The binder covers a surface made of helices and strands on its target, a polymerase nucleotidyl transferase domain-containing protein. Hydrophobic side chains lie there among charged ones, and the binder, a nanobody, meets them with its loops CDR1, CDR2 and CDR3.

Target sequence: MSRKNIEAEIRYITRQLIEKYSPERVILFGSAVRGDFGPDSDLDFLIIKKKTPRRRIDRMHELRDLIDYHVATDFLIYRPDEFEKRIRMGDPFLKIVLQEGKVLYG

Starting nanobody: EVQLVESGGGLVQPGGSLRLSCAASGFRIFLDTMYWVRQAPGKGLEWVSEISNIGGTTKYPDSVKGRFTISRDNAKNTLYLQMNSLRPEDTAVYYCAKISKNYILGPKFYRGQGTLVTVSS

Co-folded model of the target and the binder:
Amino acid sequence: MSRKNIEAEIRYITRQLIEKYSPERVILFGSAVRGDFGPDSDLDFLIIKKKTPRRRIDRMHELRDLIDYHVATDFLIYRPDEFEKRIRMGDPFLKIVLQEGKVLYG
Amino acid sequence: EVQLVESGGGLVQPGGSLRLSCAASGFRIFLDTMYWVRQAPGKGLEWVSEISNIGGTTKYPDSVKGRFTISRDNAKNTLYLQMNSLRPEDTAVYYCAKISKNYILGPKFYRGQGTLVTVSS
């Protein structure tokens, strides 16, 4: 998939998130941000959302039922308090997402 | 919704000090670079201070460096500006601010209503 097509897909997903899911923040991370996106790569989004189910799998199902996308995509969904707690406790993965991710919304 | 409310302004003599506060709601300030900007009568907005979301790195223009200190309390979701050795040219309405990103519509600048600082004899 070309870079032009991936950028269009990111825009398509982002617009739907803003309009249908109403998150507090959307961050693109992983290979799409680093520039090493390949044929087997997923798009990776970290989403901060106030009102969302307790279980991670239920959050993912809720979101996947709301939005349409054409590229394999992974969503990591945190409540604001969960995200802040993990950052405060030193979660190295979330710190990298904050430092190197591209904020698309929020 | 993003809201920012500034307070702590007032009348102070040259050489005096003030501490401004900015109460934030609708977002967590630890997620954002936060700013103080000011607007003197008849002039445009001037950047005064910046604090990053990570590590709390601070930046200042030469006009205030060494006199102003930006800080924040993430637990209280509150931003501060300590202003020392105030001069008449510091007279302005002071605003706290953030930039929210939007990949579809472009960035949006948020500020509060401002708090007036008057430095005069």

Residues are numbered sequentially along each chain, not by an antibody scheme. The structures and all effects on binding are computed predictions, not measurements. Each trial makes one mutation in the binder, starting from the best design so far, and is compared with that design.

## Trial 1: Asn102Ser

Asn102, in CDR3, rests against the target's Tyr105 and is shortened to serine. The variant is predicted to bind far worse than the starting design. It cannot be placed reliably on the target, so there are no new contacts to explain the loss.

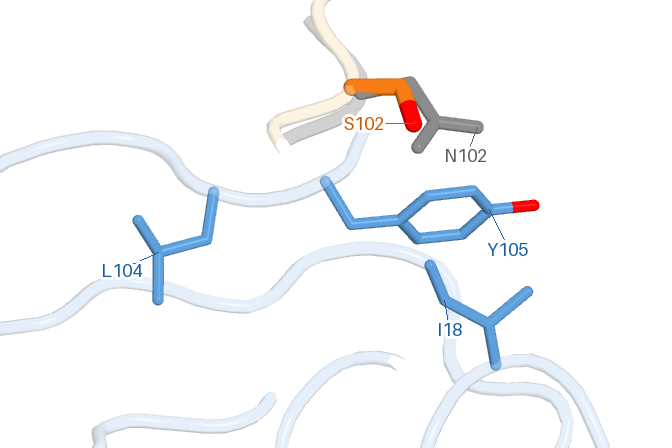
Asn102Ser, with the old side chain in gray, the new one in orange and target residues Ile18, Leu104 and Tyr105 in blue. Dashes in these pictures mark polar contacts in a single prediction; only those that persist from model to model count as bonds in the text.

## Trial 2: Lys101Tyr

Tyrosine replaces Lys101, a CDR3 residue that touches target Val103 and forms a backbone-to-backbone hydrogen bond with target Gly106. The modelled interface improves, and Tyr101 is carried forward. It keeps the same contacts, although binder Ile104 leaves target Thr14. An aromatic ring may cover the valine better than a flexible, charged chain does.

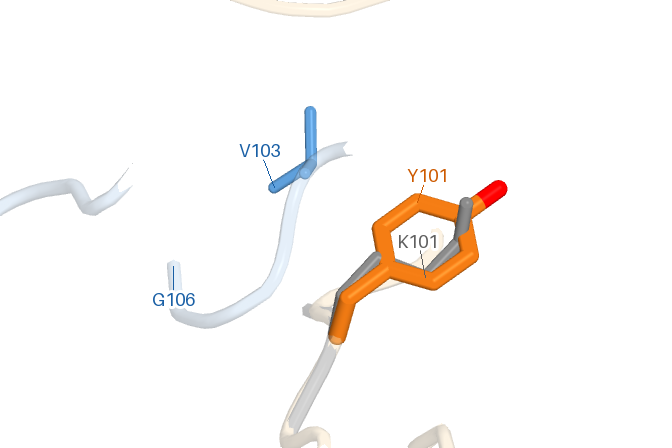
Lys101Tyr beside target Val103 and Gly106.

## Trial 3: Tyr101Trp

The new Tyr101, against target Val103 and Gly106, is enlarged to tryptophan. This scores about level with the best design so far, so tyrosine stays. Tryptophan retains those contacts while binder Ile104 regains target Thr14, and either ring appears to serve.

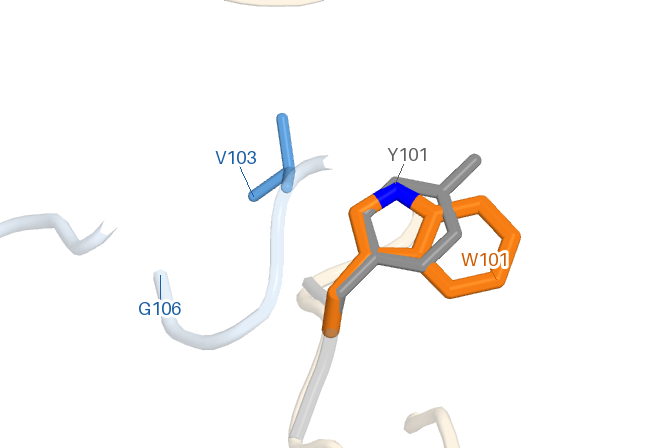
Tyr101Trp with target Val103 and Gly106.

## Trial 4: Asn102Ile

Binder Asn102, next to target Tyr105, becomes the branched, nonpolar isoleucine. Predicted binding is much worse, and no dependable bound arrangement emerges. Lying beside an aromatic ring apparently does not make this a site for just any hydrophobic residue.

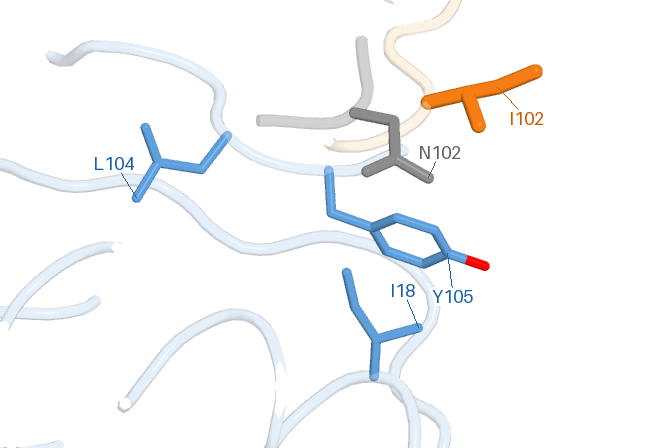
Asn102Ile near target Ile18, Leu104 and Tyr105.

## Trial 5: Asn102Met

Methionine, unbranched and flexible, takes the place of Asn102 against target Tyr105. It scores far below the best design so far. The placement of the binder is again uncertain, but the result suggests that branching alone was not isoleucine's problem.

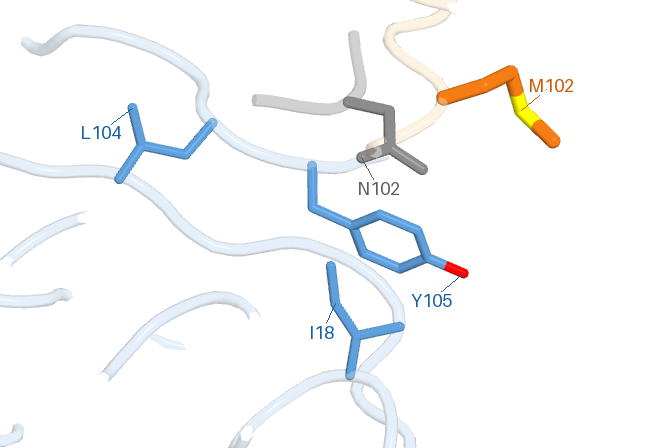
Asn102Met alongside target Ile18, Leu104 and Tyr105.

## Trial 6: Tyr103Arg

Tyr103 of CDR3 lies among the target's Ile10, Arg11, Lys102 and Leu104, and its backbone hydrogen-bonds to that of Leu104. With arginine in its place, the modelled interface deteriorates sharply, leaving no trustworthy picture of the complex. Plausibly the ring is needed for packing, and a positive charge is unwelcome beside the target's arginine and lysine.

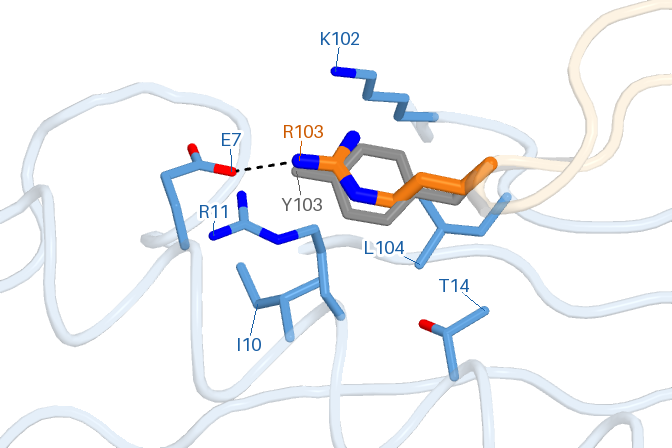
Tyr103Arg among target Glu7, Ile10, Arg11, Thr14, Lys102 and Leu104.

## Trial 7: Asn53Arg

In CDR2, Asn53 only grazes target Leu98 and is changed to arginine. The variant is predicted to bind worse and is set aside. Arg53 makes a hydrogen bond to the backbone of Leu98, but its binder neighbour Ile54 loses contact with target Gln99. The new bond may not repay the disturbed packing.

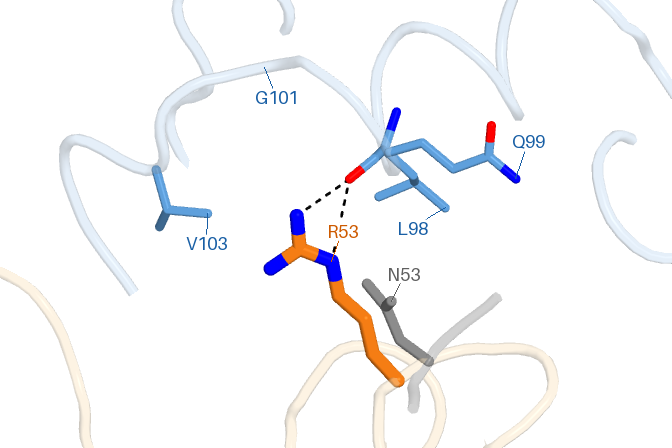
Asn53Arg near target Leu98, Gln99, Gly101 and Val103.

## Trial 8: Leu31Gln

Leu31 in CDR1 sits against the target's Arg25, Ile48 and Phe83, with a backbone hydrogen bond to Arg25. It is mutated to glutamine, and the variant scores far below the best design so far. Its contacts cannot be assigned with confidence, though a polar amide would probably be costly to bury against isoleucine and phenylalanine.

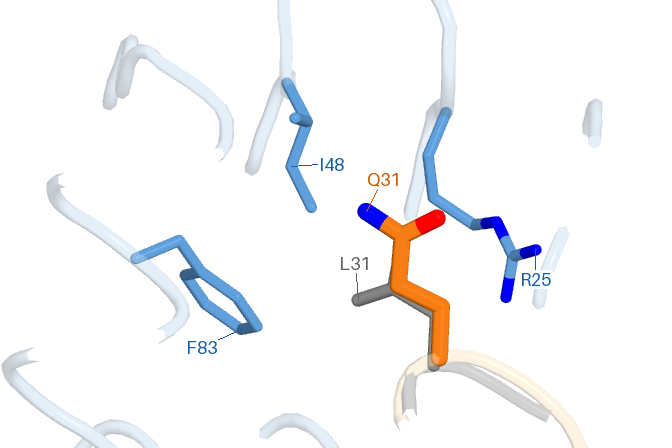
Leu31Gln, laid onto the earlier design's pose, with target Arg25, Ile48 and Phe83.

## Trial 9: Leu31Met

The same Leu31, facing target Arg25, Ile48 and Phe83, now becomes methionine. This variant is predicted to bind better and becomes the best design so far. Met31 keeps the backbone bond to Arg25, but its packing narrows to Phe83. Elsewhere, binder Phe30 reaches target Leu98, and binder Asn53 hydrogen-bonds to that leucine's backbone. A side chain that is flexible yet still nonpolar may let the loops settle more comfortably.

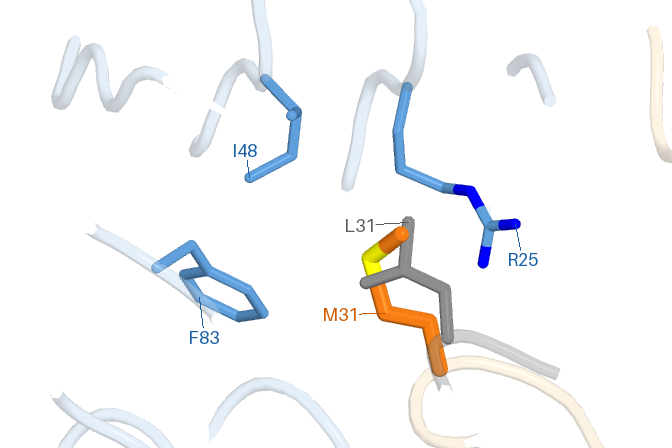
Leu31Met beside target Arg25, Ile48 and Phe83.

## Trial 10: Tyr101Leu

Leucine is substituted for Tyr101, which covers target Val103 and bonds through its backbone to target Gly106. The modelled interface deteriorates, so tyrosine is retained. Leucine makes the same contacts and binder Ile104 regains target Thr14, so the contacts do not explain the drop. Taken together, the variants at position 101 suggest a preference for a broad aromatic face.

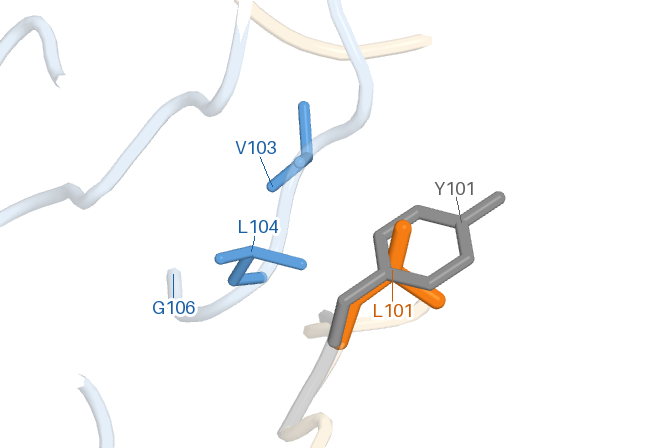
Tyr101Leu with target Val103, Leu104 and Gly106.

## Trial 11: Asp32Gln

Asp32 of CDR1 forms a salt bridge with target Arg25 and is exchanged for neutral glutamine. The result is predicted to bind far worse. A hydrogen bond replaces the salt bridge, and binder Phe30 and Asn53 lose their contacts with target Leu98. Binder Lys98 is no longer close to the like charge of Arg25, but any relief seems small beside the loss of the charge pair.

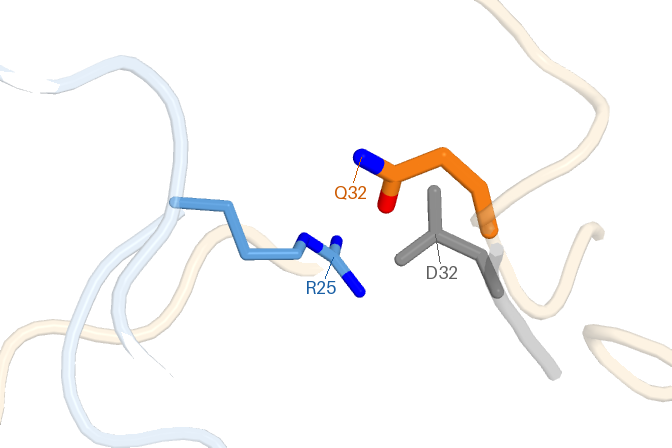
Asp32Gln facing target Arg25.

## Trial 12: Asn102Tyr

Binder Asn102 is replaced by tyrosine, putting a ring at the position that meets target Tyr105. The variant scores far below the best design so far. Tyr102 hardly reaches Tyr105, while binder Tyr103 shifts from target Ile10 and Lys102 toward Arg15 and Ile18 and loses its backbone bond to target Leu104. The harm seems to come through displacing this neighbour.

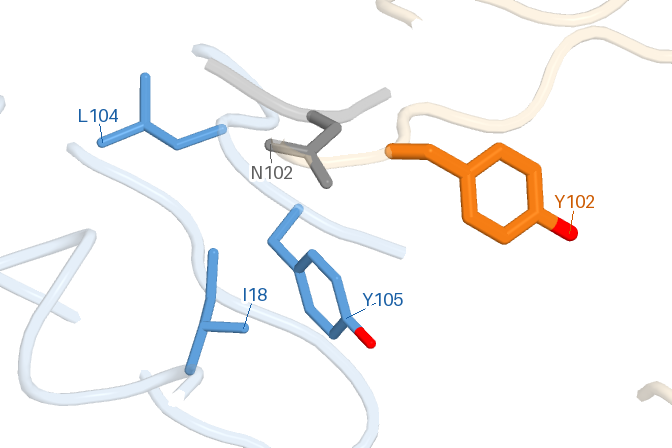
Asn102Tyr near target Ile18, Leu104 and Tyr105.

## Trial 13: Asn102Val

Valine, close to asparagine in size, replaces Asn102 beside target Tyr105. The modelled interface deteriorates greatly. Val102 has no consistent contact with the target, and binder Tyr101 now touches Tyr105. Binder Tyr103 trades target Ile10, Arg11 and Lys102 for Arg15 and Ile18. Since small, large, polar and nonpolar replacements all fare badly, asparagine's particular geometry may be shaping the loop.

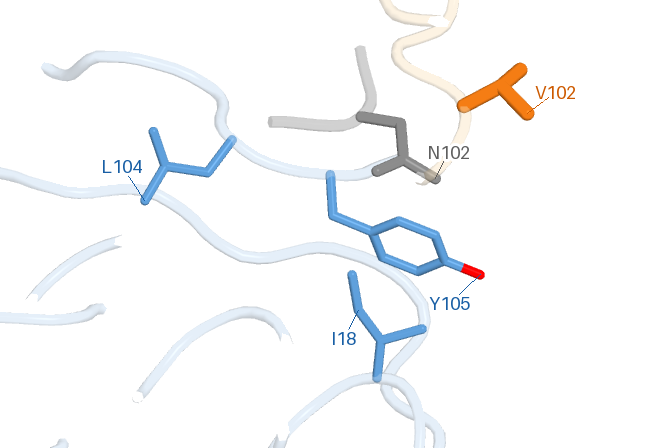
Asn102Val with target Ile18, Leu104 and Tyr105.

## Trial 14: Ile104Tyr

Ile104 in CDR3 leans on Arg11 and Arg15 of a target helix and is mutated to tyrosine. Predicted binding is much worse, and isoleucine stays. Tyr104 holds on to Arg15 alone, binder Tyr103 loses target Ile10 and Lys102, and binder Ile54 loses target Leu98. Losses in separate loops suggest that the larger ring shifts the whole nanobody.

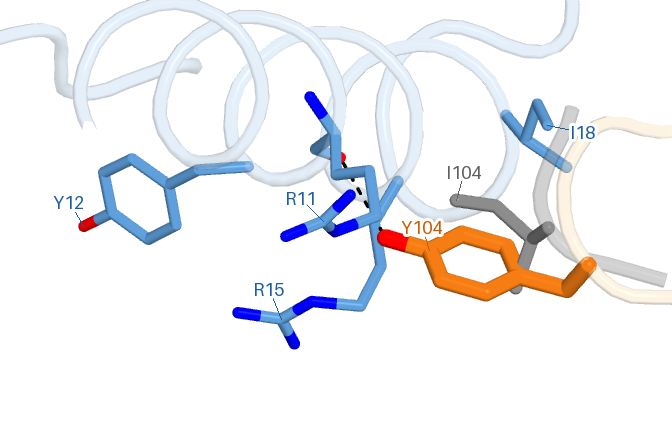
Ile104Tyr beside target Arg11, Tyr12, Arg15 and Ile18.

## Trial 15: Ile54Phe

Ile54 of CDR2, which at this stage touches the target's helical residues Lys95 and Leu98, becomes phenylalanine. The variant scores above the best design so far and takes its place. Phe54 keeps those contacts and extends to target Ile87 and Gln99. The wider packing probably outweighs the loss of the hydrogen bond from binder Asn53 to the Leu98 backbone.

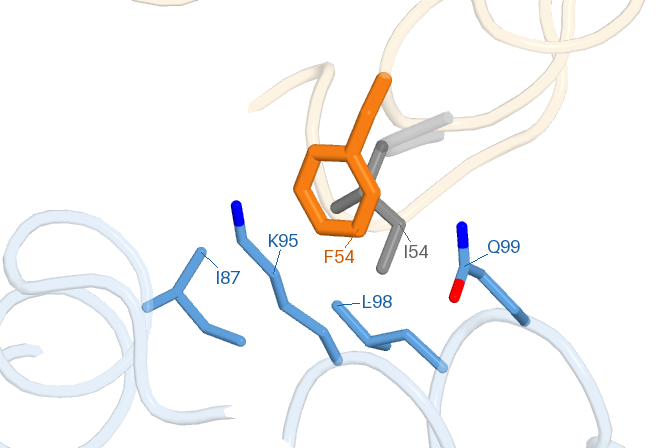
Ile54Phe among target Ile87, Lys95, Leu98 and Gln99.

## Trial 16: Phe54Val

Phe54, spanning target Ile87, Lys95, Leu98 and Gln99, is cut down to valine. This design is predicted to bind worse. Val54 reaches only Leu98 and Gln99, and binder Met31 loses a contact with Leu98, although the hydrogen bond from binder Asn53 returns. Valine is likely too small to cover the patch.

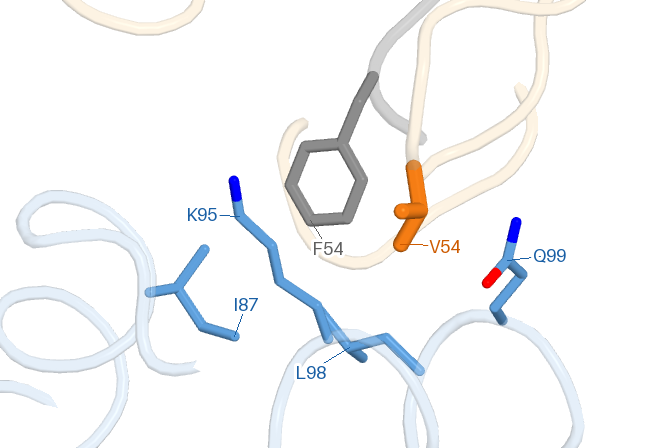
Phe54Val with target Ile87, Lys95, Leu98 and Gln99.

## Trial 17: Phe54Tyr

Mutation to tyrosine adds a hydroxyl to the Phe54 ring, which lies on that same patch. The modelled interface deteriorates, and phenylalanine is kept. Tyr54 packs only against target Gln99, while binder Asn53 again bonds to the backbone of target Leu98. The hydroxyl may be too polar or too bulky for the ring to stay seated.

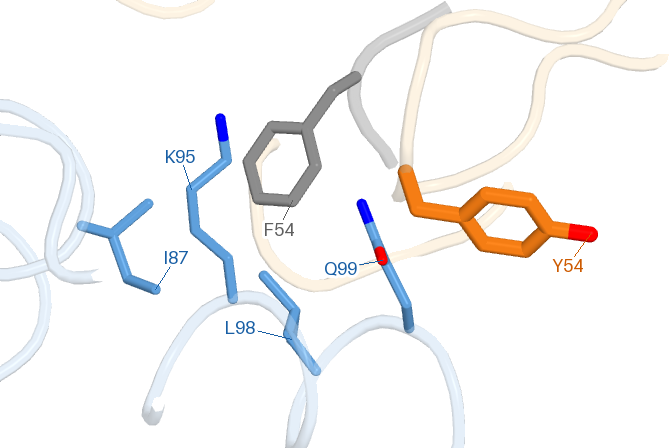
Phe54Tyr near target Ile87, Lys95, Leu98 and Gln99.

## Trial 18: Arg28His

Arg28 in CDR1 lies against target Glu84 and forms a salt bridge with it. With histidine here, the variant scores below the best design so far. His28 still touches the glutamate and hydrogen-bonds to it, but histidine is mostly uncharged at neutral pH, so the missing salt bridge is the likely cost.

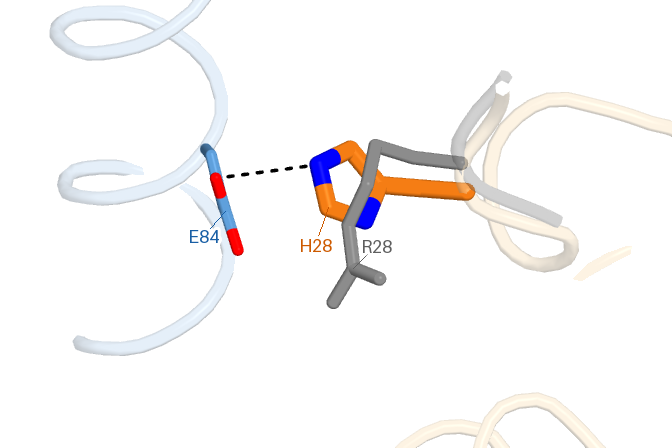
Arg28His facing target Glu84.

## Trial 19: Asn102Tyr

Tyrosine again replaces Asn102 beside target Tyr105, this time in a binder carrying Phe54. The variant is predicted to bind far worse. Tyr102 merely brushes Tyr105, and binder Tyr103 moves toward target Arg15 and Ile18, giving up target Ile10, Lys102 and a backbone hydrogen bond to Arg11. The change in CDR2 does not appear to make this part of CDR3 more tolerant.

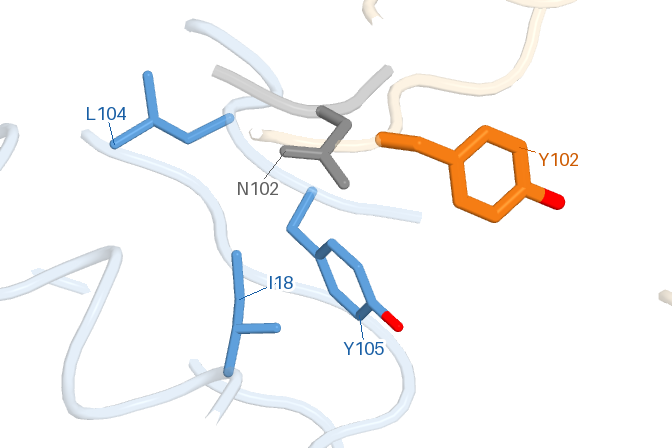
Asn102Tyr alongside target Ile18, Leu104 and Tyr105.

## What the predictions favor

The best design overall carries Leu31Met, Ile54Phe and Lys101Tyr. It is predicted to bind far better than the starting design, and its interface is modelled with confidence.

Final nanobody: EVQLVESGGGLVQPGGSLRLSCAASGFRIFMDTMYWVRQAPGKGLEWVSEISNFGGTTKYPDSVKGRFTISRDNAKNTLYLQMNSLRPEDTAVYYCAKISYNYILGPKFYRGQGTLVTVSS

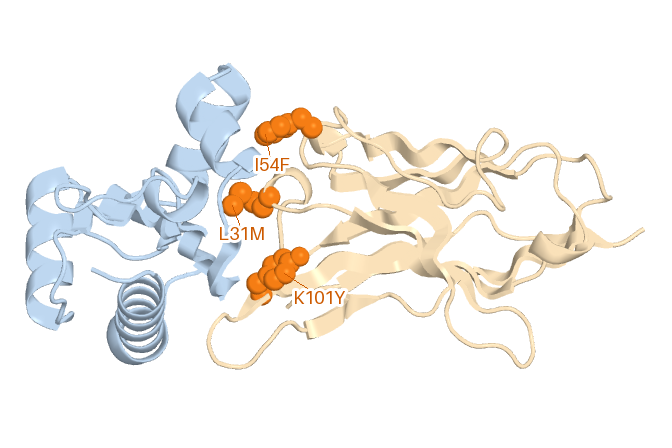
The whole final complex, with the target in pale blue, the binder in pale orange and the side chains that differ from the start as orange spheres.

Around the target's Phe83, Ile87 and Leu98, the predictions favor nonpolar side chains of a suitable shape: flexible methionine at binder position 31 and phenylalanine at 54, alongside Phe30, which was not varied. They also favor opposite charges nearby, with binder Asp32 paired to target Arg25 and binder Arg28 to target Glu84.

In CDR3, which forms backbone hydrogen bonds with the target's strand residues Leu104 and Gly106, the preference is for tyrosine or tryptophan at 101, asparagine at 102, tyrosine at 103 and isoleucine at 104. Asn102 touches little of the target itself, yet every replacement tried is strongly disfavored, probably because it positions Tyr103.

The mutations most worth avoiding are therefore those at 102, along with glutamine at 31 or 32, arginine at 103 and tyrosine at 104. Less severe predicted losses come from histidine at 28, arginine at 53, valine or tyrosine at 54 and leucine at 101. On this surface, the predictions favor keeping close packing and salt bridges over trading them for a new hydrogen bond.